Student: The target is a PqqD family protein from Thiotrichaceae: MVKPTTRSPLKKEDIVLRDIGDETVLYNPQTKAIHVLNKTSSMVWESCDGKHSLEMIEKKIRDKFEVSSAQDVKEDIIESLNKFSELGLINQ

The starting nanobody, numbered sequentially along its chain, is: EVQLQASGGGLVQAGGSLRLSCAASRSIAGLLYWGWYRQAPGKQRELVASILITGSTRYPDSVKGRFAISRDNAENTVYLQMNSLKPEDTAVYYCNTLAPPLDLFWGQGTQVTVSS

The two are predicted to dock like this:
């Protein structure tokens, strides 16, 4: 389990995002690594602007997924943030 | 500037197999991603397989276990092996690739028709 060191996660400046059909990829030009994101992880990533707390990210995602209000959106967000942190994609 | 040529489509009976190929018109170093997508009339285009430069593959549940993506980096070609085909697999199949730094190229489609 990884706790963000800030209340508002911030993506590293050099990471590039690209939509490719039904998938979104992140490219790290420093390491030459590429990562594919699902739709939830994409929304989490786009919210890592240093201005959204975990609670604000959750609200944003819940507003978009009206049909699935019973899902545990918070766990999905935390998993995405943990993965971004493990991969060195956000500032912590 | 780069053209992708998809081929291998056709008419096949349910339960049959097809192998699609997608070749780039020129050598592209360091291709980051190859994908196969499909679109049936009146439906949104959907992913059916992708493979990263690392060799990691991804499939939606609808085709997992039946479709297999592979690539030949020396030939700048990606393949889609489609087994146990169903009428629901009928669509135009498209390939794409992502070249460094993030240039996305799409091929023209190849029709796959699966009769019941």

Tutor: Every structure and binding outcome we discuss comes from computational prediction, not measurement.

Student: What does L32I/L104R do to the nanobody's interaction with the target?

Tutor: It is predicted to loosen it. The mutations reshape a CDR1 leucine and put a positive charge in CDR3. Neither the start nor this mutant has a reliable pose, so contacts cannot explain the loss.

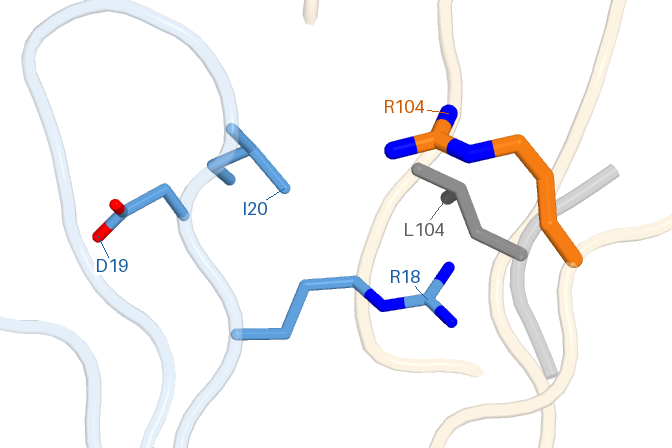
The binder's L104R near target R18, D19 and I20, with the old side chain gray, the new one orange and target residues blue. The close-ups each come from a single predicted structure, whose polar contacts are dashed; a bond that most other predictions lack is treated as absent in the text.

Student: Your verdict on R58Q/L104H: a help, a hindrance or neither?

Tutor: A predicted hindrance. CDR2 loses a positive charge and CDR3 trades leucine for a polar ring, with the binder's placement still uncertain.

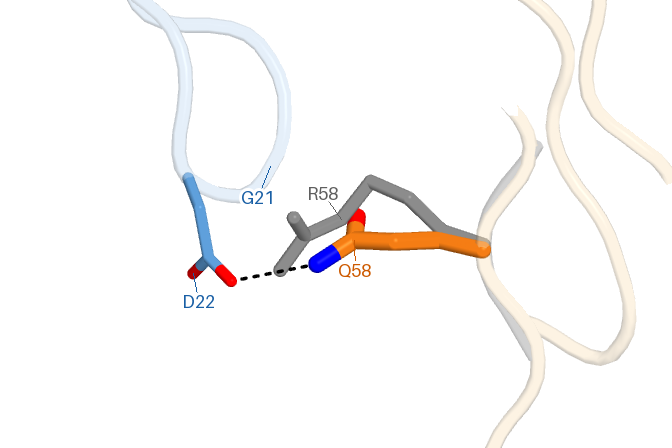
R58Q near target G21 and D22, with the old binder laid onto the new pose.

Student: If the running best acquires S50I/L102G, which way does binding move?

Tutor: Downward, the predictions say. A small polar CDR2 residue turns hydrophobic, and CDR3 loses a side chain altogether. No convincing complex forms.

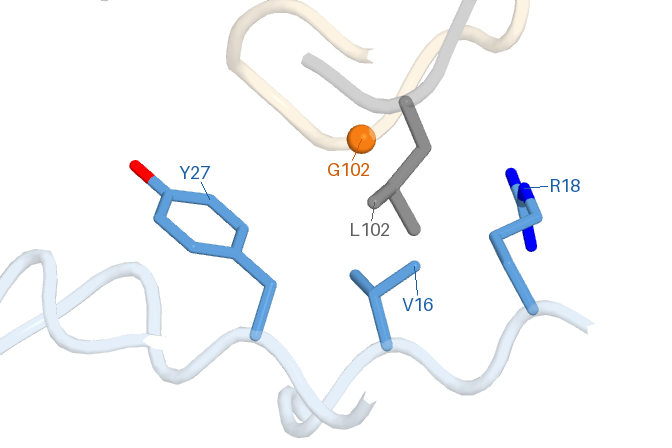
L102G near target V16, R18 and Y27.

Student: Classify binding with Y33F/L104F as increased, decreased or unchanged.

Tutor: Decreased, as modelled. Removing a CDR1 hydroxyl and adding an aromatic ring to CDR3 leaves the pose unresolved.

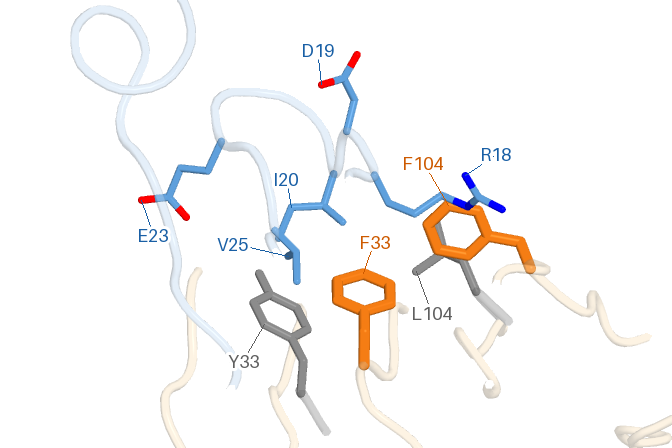
Y33F/L104F near target R18, D19, I20, E23 and V25.

Student: Does R58H/P101D bind less well than the running best?

Tutor: Yes, it is expected to. CDR2 gives up an arginine, and a rigid CDR3 proline becomes an acid. Again there are no trustworthy contacts to interpret.

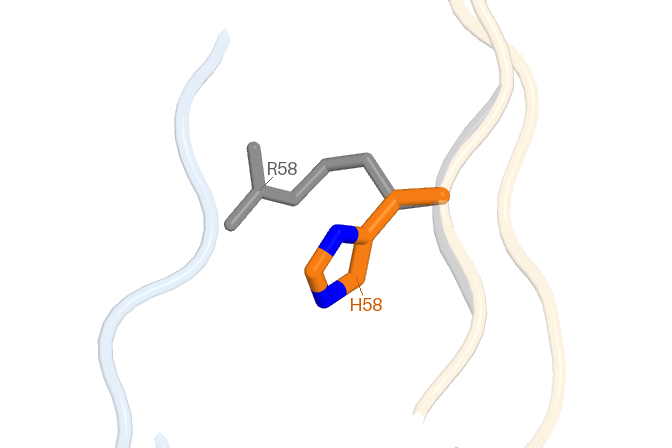
R58H, with the old binder laid onto the new pose and no target residue close enough to draw.

Student: Does L98M sacrifice binding strength?

Tutor: Yes, predicted strength falls. Methionine keeps this CDR3 position hydrophobic and makes it more flexible, but the binder still finds no definite seat.

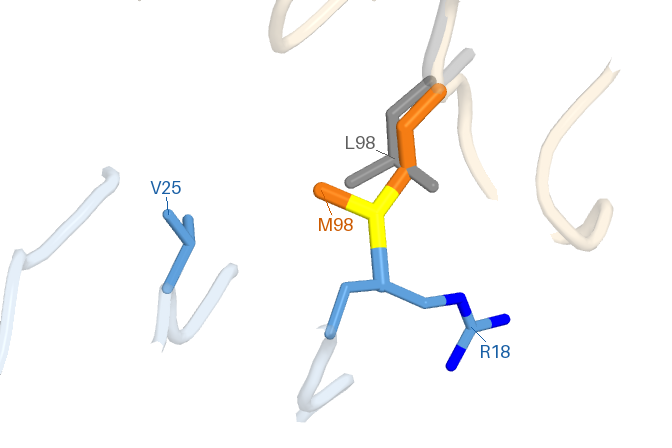
L98M near target R18 and V25, with the old binder laid onto the new pose.

Student: What does I53Y/R58L do to the interaction?

Tutor: It loosens the modelled interaction. CDR2 gains an aromatic ring and loses a charge without settling on the target. The starting sequence remains the running best.

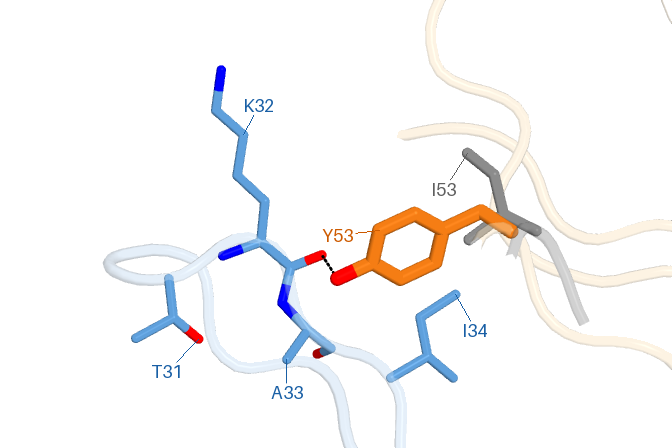
I53Y near target T31, K32, A33 and I34.

Student: Is S50R/L98M a help, a hindrance or neither?

Tutor: A predicted help, and it becomes the running best. A credible pose now appears. The binder's R50, in CDR2, forms a salt bridge with target E23, while its M98 rests against target I20. Since L98M alone fared worse, the arginine is the likely source of the gain. Its long, positive side chain suits an acidic partner and may fix the binder's orientation.

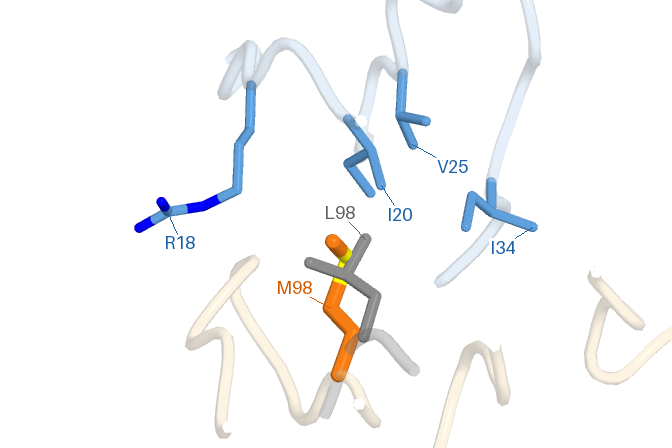
L98M near target R18, I20, V25 and I34.

Student: Suppose the running best acquires R50K/I53L. Where does binding go?

Tutor: Sharply downward, in the prediction. Before, the binder's R50 pairs with target E23 and its I53, also in CDR2, just grazes target I34. Afterward there is no dependable pose. Losing the arginine seems the likelier cause, but this pair cannot separate the mutations.

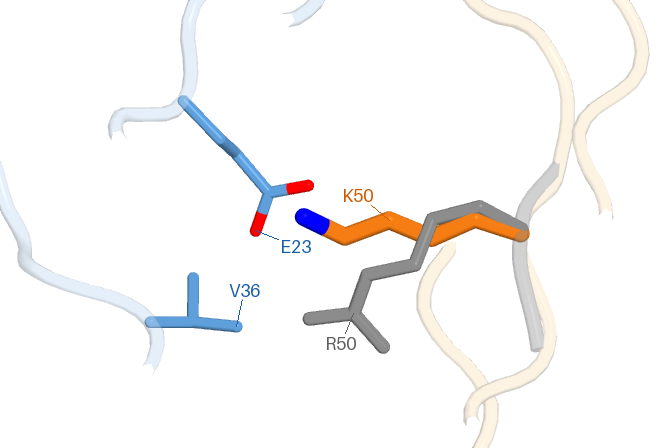
R50K near target E23 and V36, with the mutant laid onto the earlier design's pose.

Student: How would you classify the effect of P100G?

Tutor: Computed binding is greatly decreased. The binder's P100, in CDR3, lies against target Y27, and with glycine the pose dissolves. Proline offers a nonpolar ring to the tyrosine and also restrains the backbone. Glycine does neither, so packing and loop shape may both suffer.

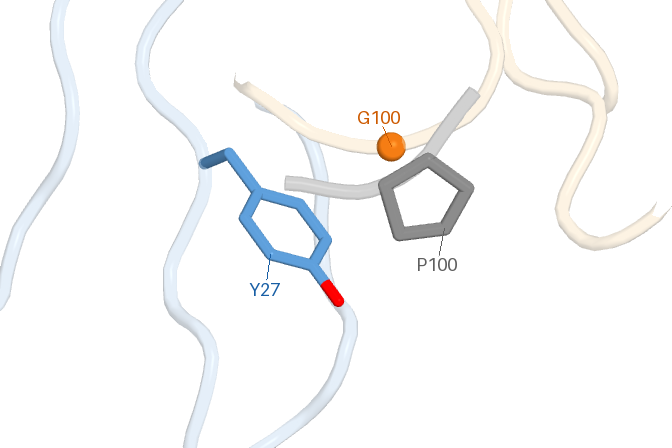
P100G near target Y27.

Student: Does I53F bind less well than the running best?

Tutor: Yes, less well by prediction. The binder's I53 only brushes target I34, yet phenylalanine there leaves the placement uncertain. A larger ring may not fit, though such a faint contact explains little.

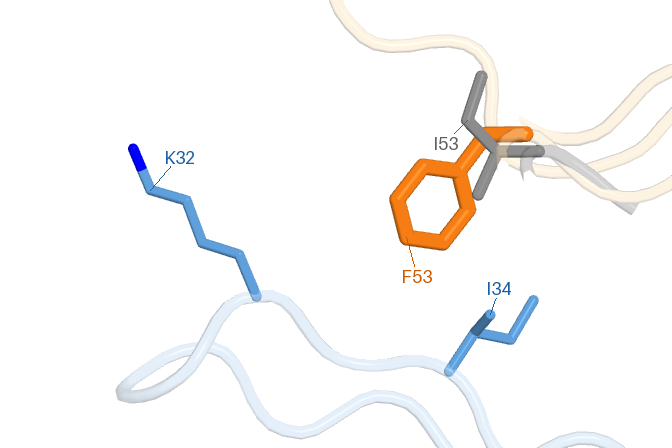
I53F near target K32 and I34.

Student: Does L102V give up any strength?

Tutor: Yes, the modelled binding weakens. The binder's L102, in CDR3, nestles among target V16, L17, R18, V25 and Y27, and its backbone hydrogen-bonds to R18. Valine keeps that bond but packs only against V16, presumably being too short to fill the site.

Other contacts shift too. The binder's L47 picks up target I20 and G21, while its L52 loses target V36 and its P101 loses target Y27.

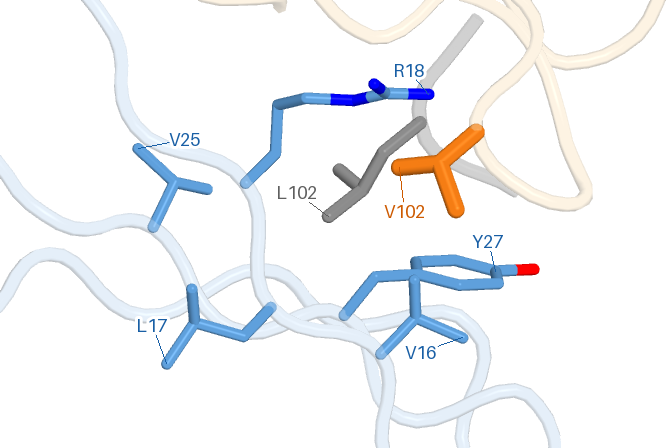
L102V near target V16, L17, R18, V25 and Y27.

Student: Tell me what L32V/L102I does to the interaction.

Tutor: It is predicted to loosen it severely, leaving no reliable pose. The binder's L32 had packed against target Y27, and its L102 had filled the neighboring site. Both replacements branch closer to the backbone, so they may fit poorly despite staying hydrophobic. Neither can be blamed alone.

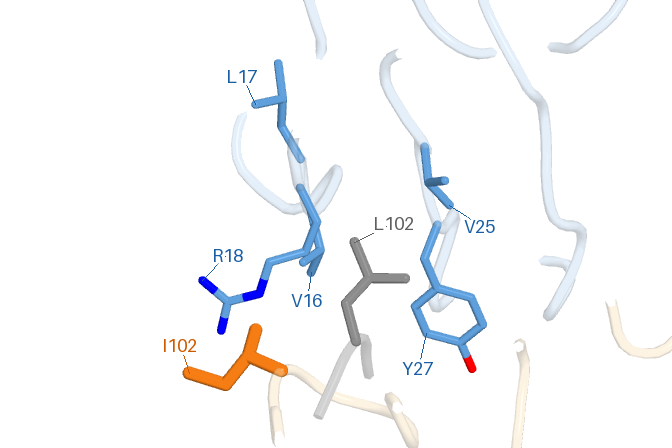
L102I near target V16, L17, R18, V25 and Y27.

Student: And your verdict on R50K by itself?

Tutor: A major hindrance, as computed. The salt bridge to target E23 disappears along with the pose, so this mutation could account for the earlier R50K/I53L result. Positive charge is evidently not enough. Arginine reaches farther than lysine, and its flat tip can make paired hydrogen bonds with a carboxylate, which may be what matters here.

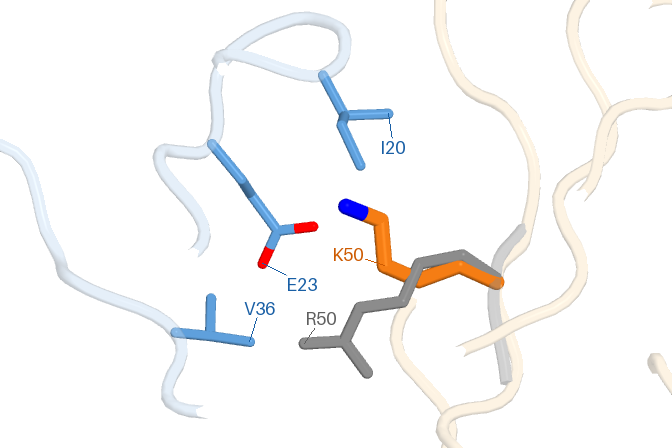
R50K near target I20, E23 and V36, with the mutant laid onto the earlier design's pose.

Student: If the running best takes on W34F/A99S, which way does binding move?

Tutor: Strongly upward in the prediction, and both mutations carry forward. Neither binder position, 34 in CDR1 or 99 in CDR3, touches the target steadily before or after. The binder's L102 even loses its packing against target R18, so contacts do not explain the gain. A smaller ring or an added hydroxyl might help the loops settle, but we cannot tell which mutation contributes.

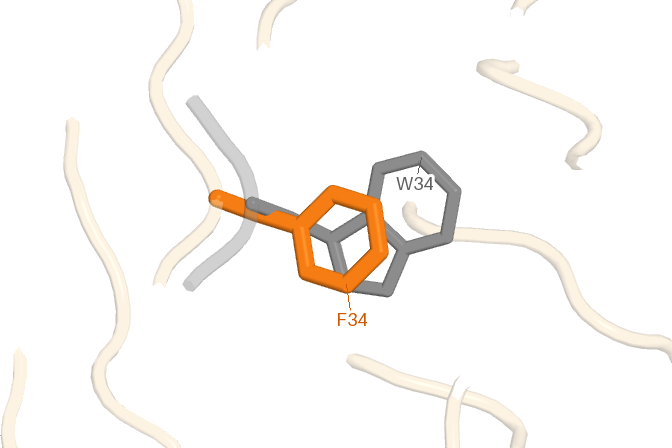
W34F, with no target residue close enough to draw.

Student: Is binding increased, decreased or unchanged with L102M/L104T?

Tutor: Predicted binding is much decreased. In the running best, L102 packs against target V16, L17, V25 and Y27 and hydrogen-bonds through its backbone to R18, while the binder's L104 leans on R18. The mutant has no convincing pose. Flexible methionine and small, polar threonine may fail to reproduce that packing, though their effects are not separable.

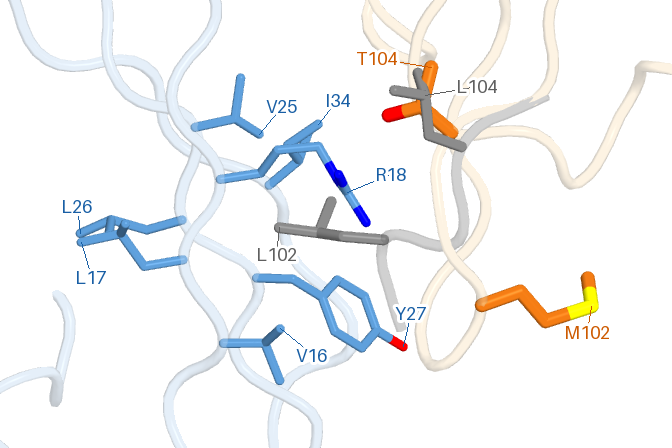
L102M/L104T near target V16, L17, R18, V25 and Y27, with the mutant laid onto the earlier design's pose.

Student: Does M98L bind less well than the running best?

Tutor: No, it is predicted to bind better, and it becomes the running best. By this stage the binder's M98 packs only against target R18. Leucine keeps that contact and adds target I20, and the binder's L102 regains its packing on R18.

Branched leucine probably fits better between the isoleucine and the nonpolar stem of the arginine. That agrees with L98M faring worse alone, and suggests methionine was only a passenger alongside S50R.

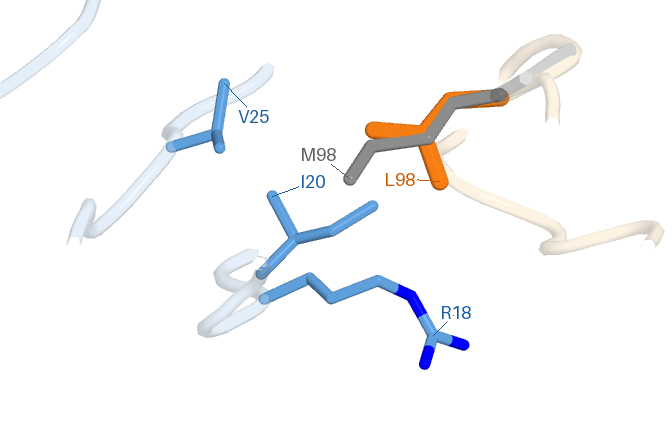
M98L near target R18, I20 and V25.

Student: Does P101L/L102F sacrifice strength?

Tutor: Yes, a great deal of predicted strength. The binder's P101 had rested on target Y27, with its L102 filling the site beside it and hydrogen-bonding to target R18. The mutant cannot be placed with confidence. Removing proline may relax the loop, and phenylalanine may crowd the site. Either could be responsible.

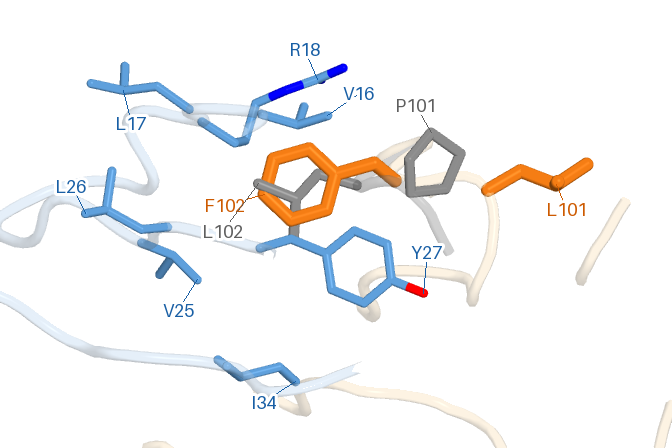
P101L/L102F near target V16, L17, R18, V25 and Y27.

Student: What does R50S do to the interaction?

Tutor: It loosens the predicted interaction, though a pose survives. The salt bridge to target E23 becomes a hydrogen bond from serine. The binder's Y33 now hydrogen-bonds to and packs against E23, and its L47 also touches it, while its R58 loses packing there. These neutral contacts apparently fall short of the arginine's charge pairing.

Serine costs less here than lysine did earlier, but the surrounding sequence has changed, so the two are not directly comparable.

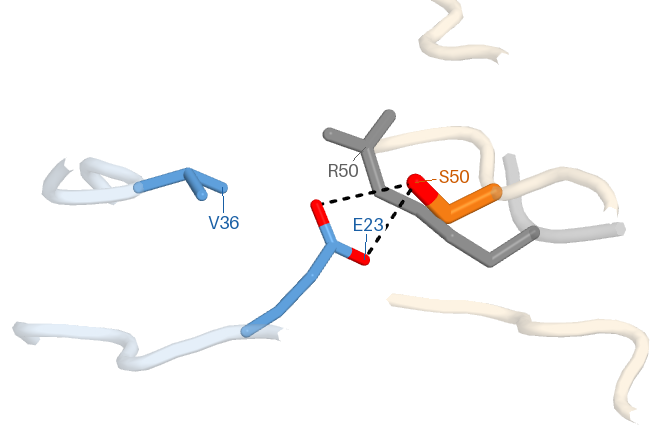
R50S near target E23 and V36.

Student: Which design comes out best overall?

Tutor: The one carrying W34F/S50R/A99S, with the original leucine restored at 98: EVQLQASGGGLVQAGGSLRLSCAASRSIAGLLYFGWYRQAPGKQRELVARILITGSTRYPDSVKGRFAISRDNAENTVYLQMNSLKPEDTAVYYCNTLSPPLDLFWGQGTQVTVSS

It is predicted to bind far better than the start, although confidence in its interface is only moderate.

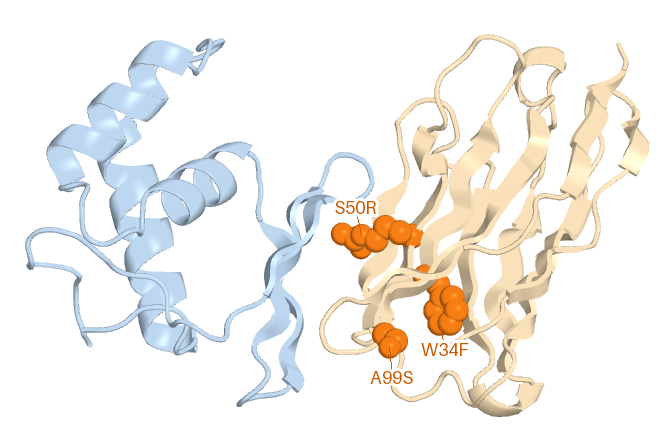
The whole final complex, with the target pale blue, the binder pale orange and side chains that differ from the start shown as orange spheres.

Student: So what does this target want from a binder?

Tutor: The predictions favor arginines facing its acidic residues, with well-fitted hydrophobic side chains along its strands. The binder's R50 forms a salt bridge with target E23, and its R58 pairs with both D22 and E23. R50 has the clearer support, since R58 was only changed alongside other residues, before any reliable pose existed.

In CDR3, they favor leucine at 102, packed among target V16, L17, R18, V25 and Y27 with a backbone hydrogen bond to R18, and leucine at 98 against target R18 and I20. The binder's P100, P101 and L32 gather around target Y27. Its Y33 meets target I20, its framework Y37 meets target G21, and its L52 meets target V36. F34 and S99 are favored as a pair, probably for an indirect reason.

The predictions argue against lysine or serine at binder position 50, phenylalanine at 53, methionine at 98, glycine at 100 and valine at 102. Every other replacement of L102 also fared worse, though always with a second mutation. At these positions, matching charge or hydrophobicity seems insufficient without the reach and shape to fit.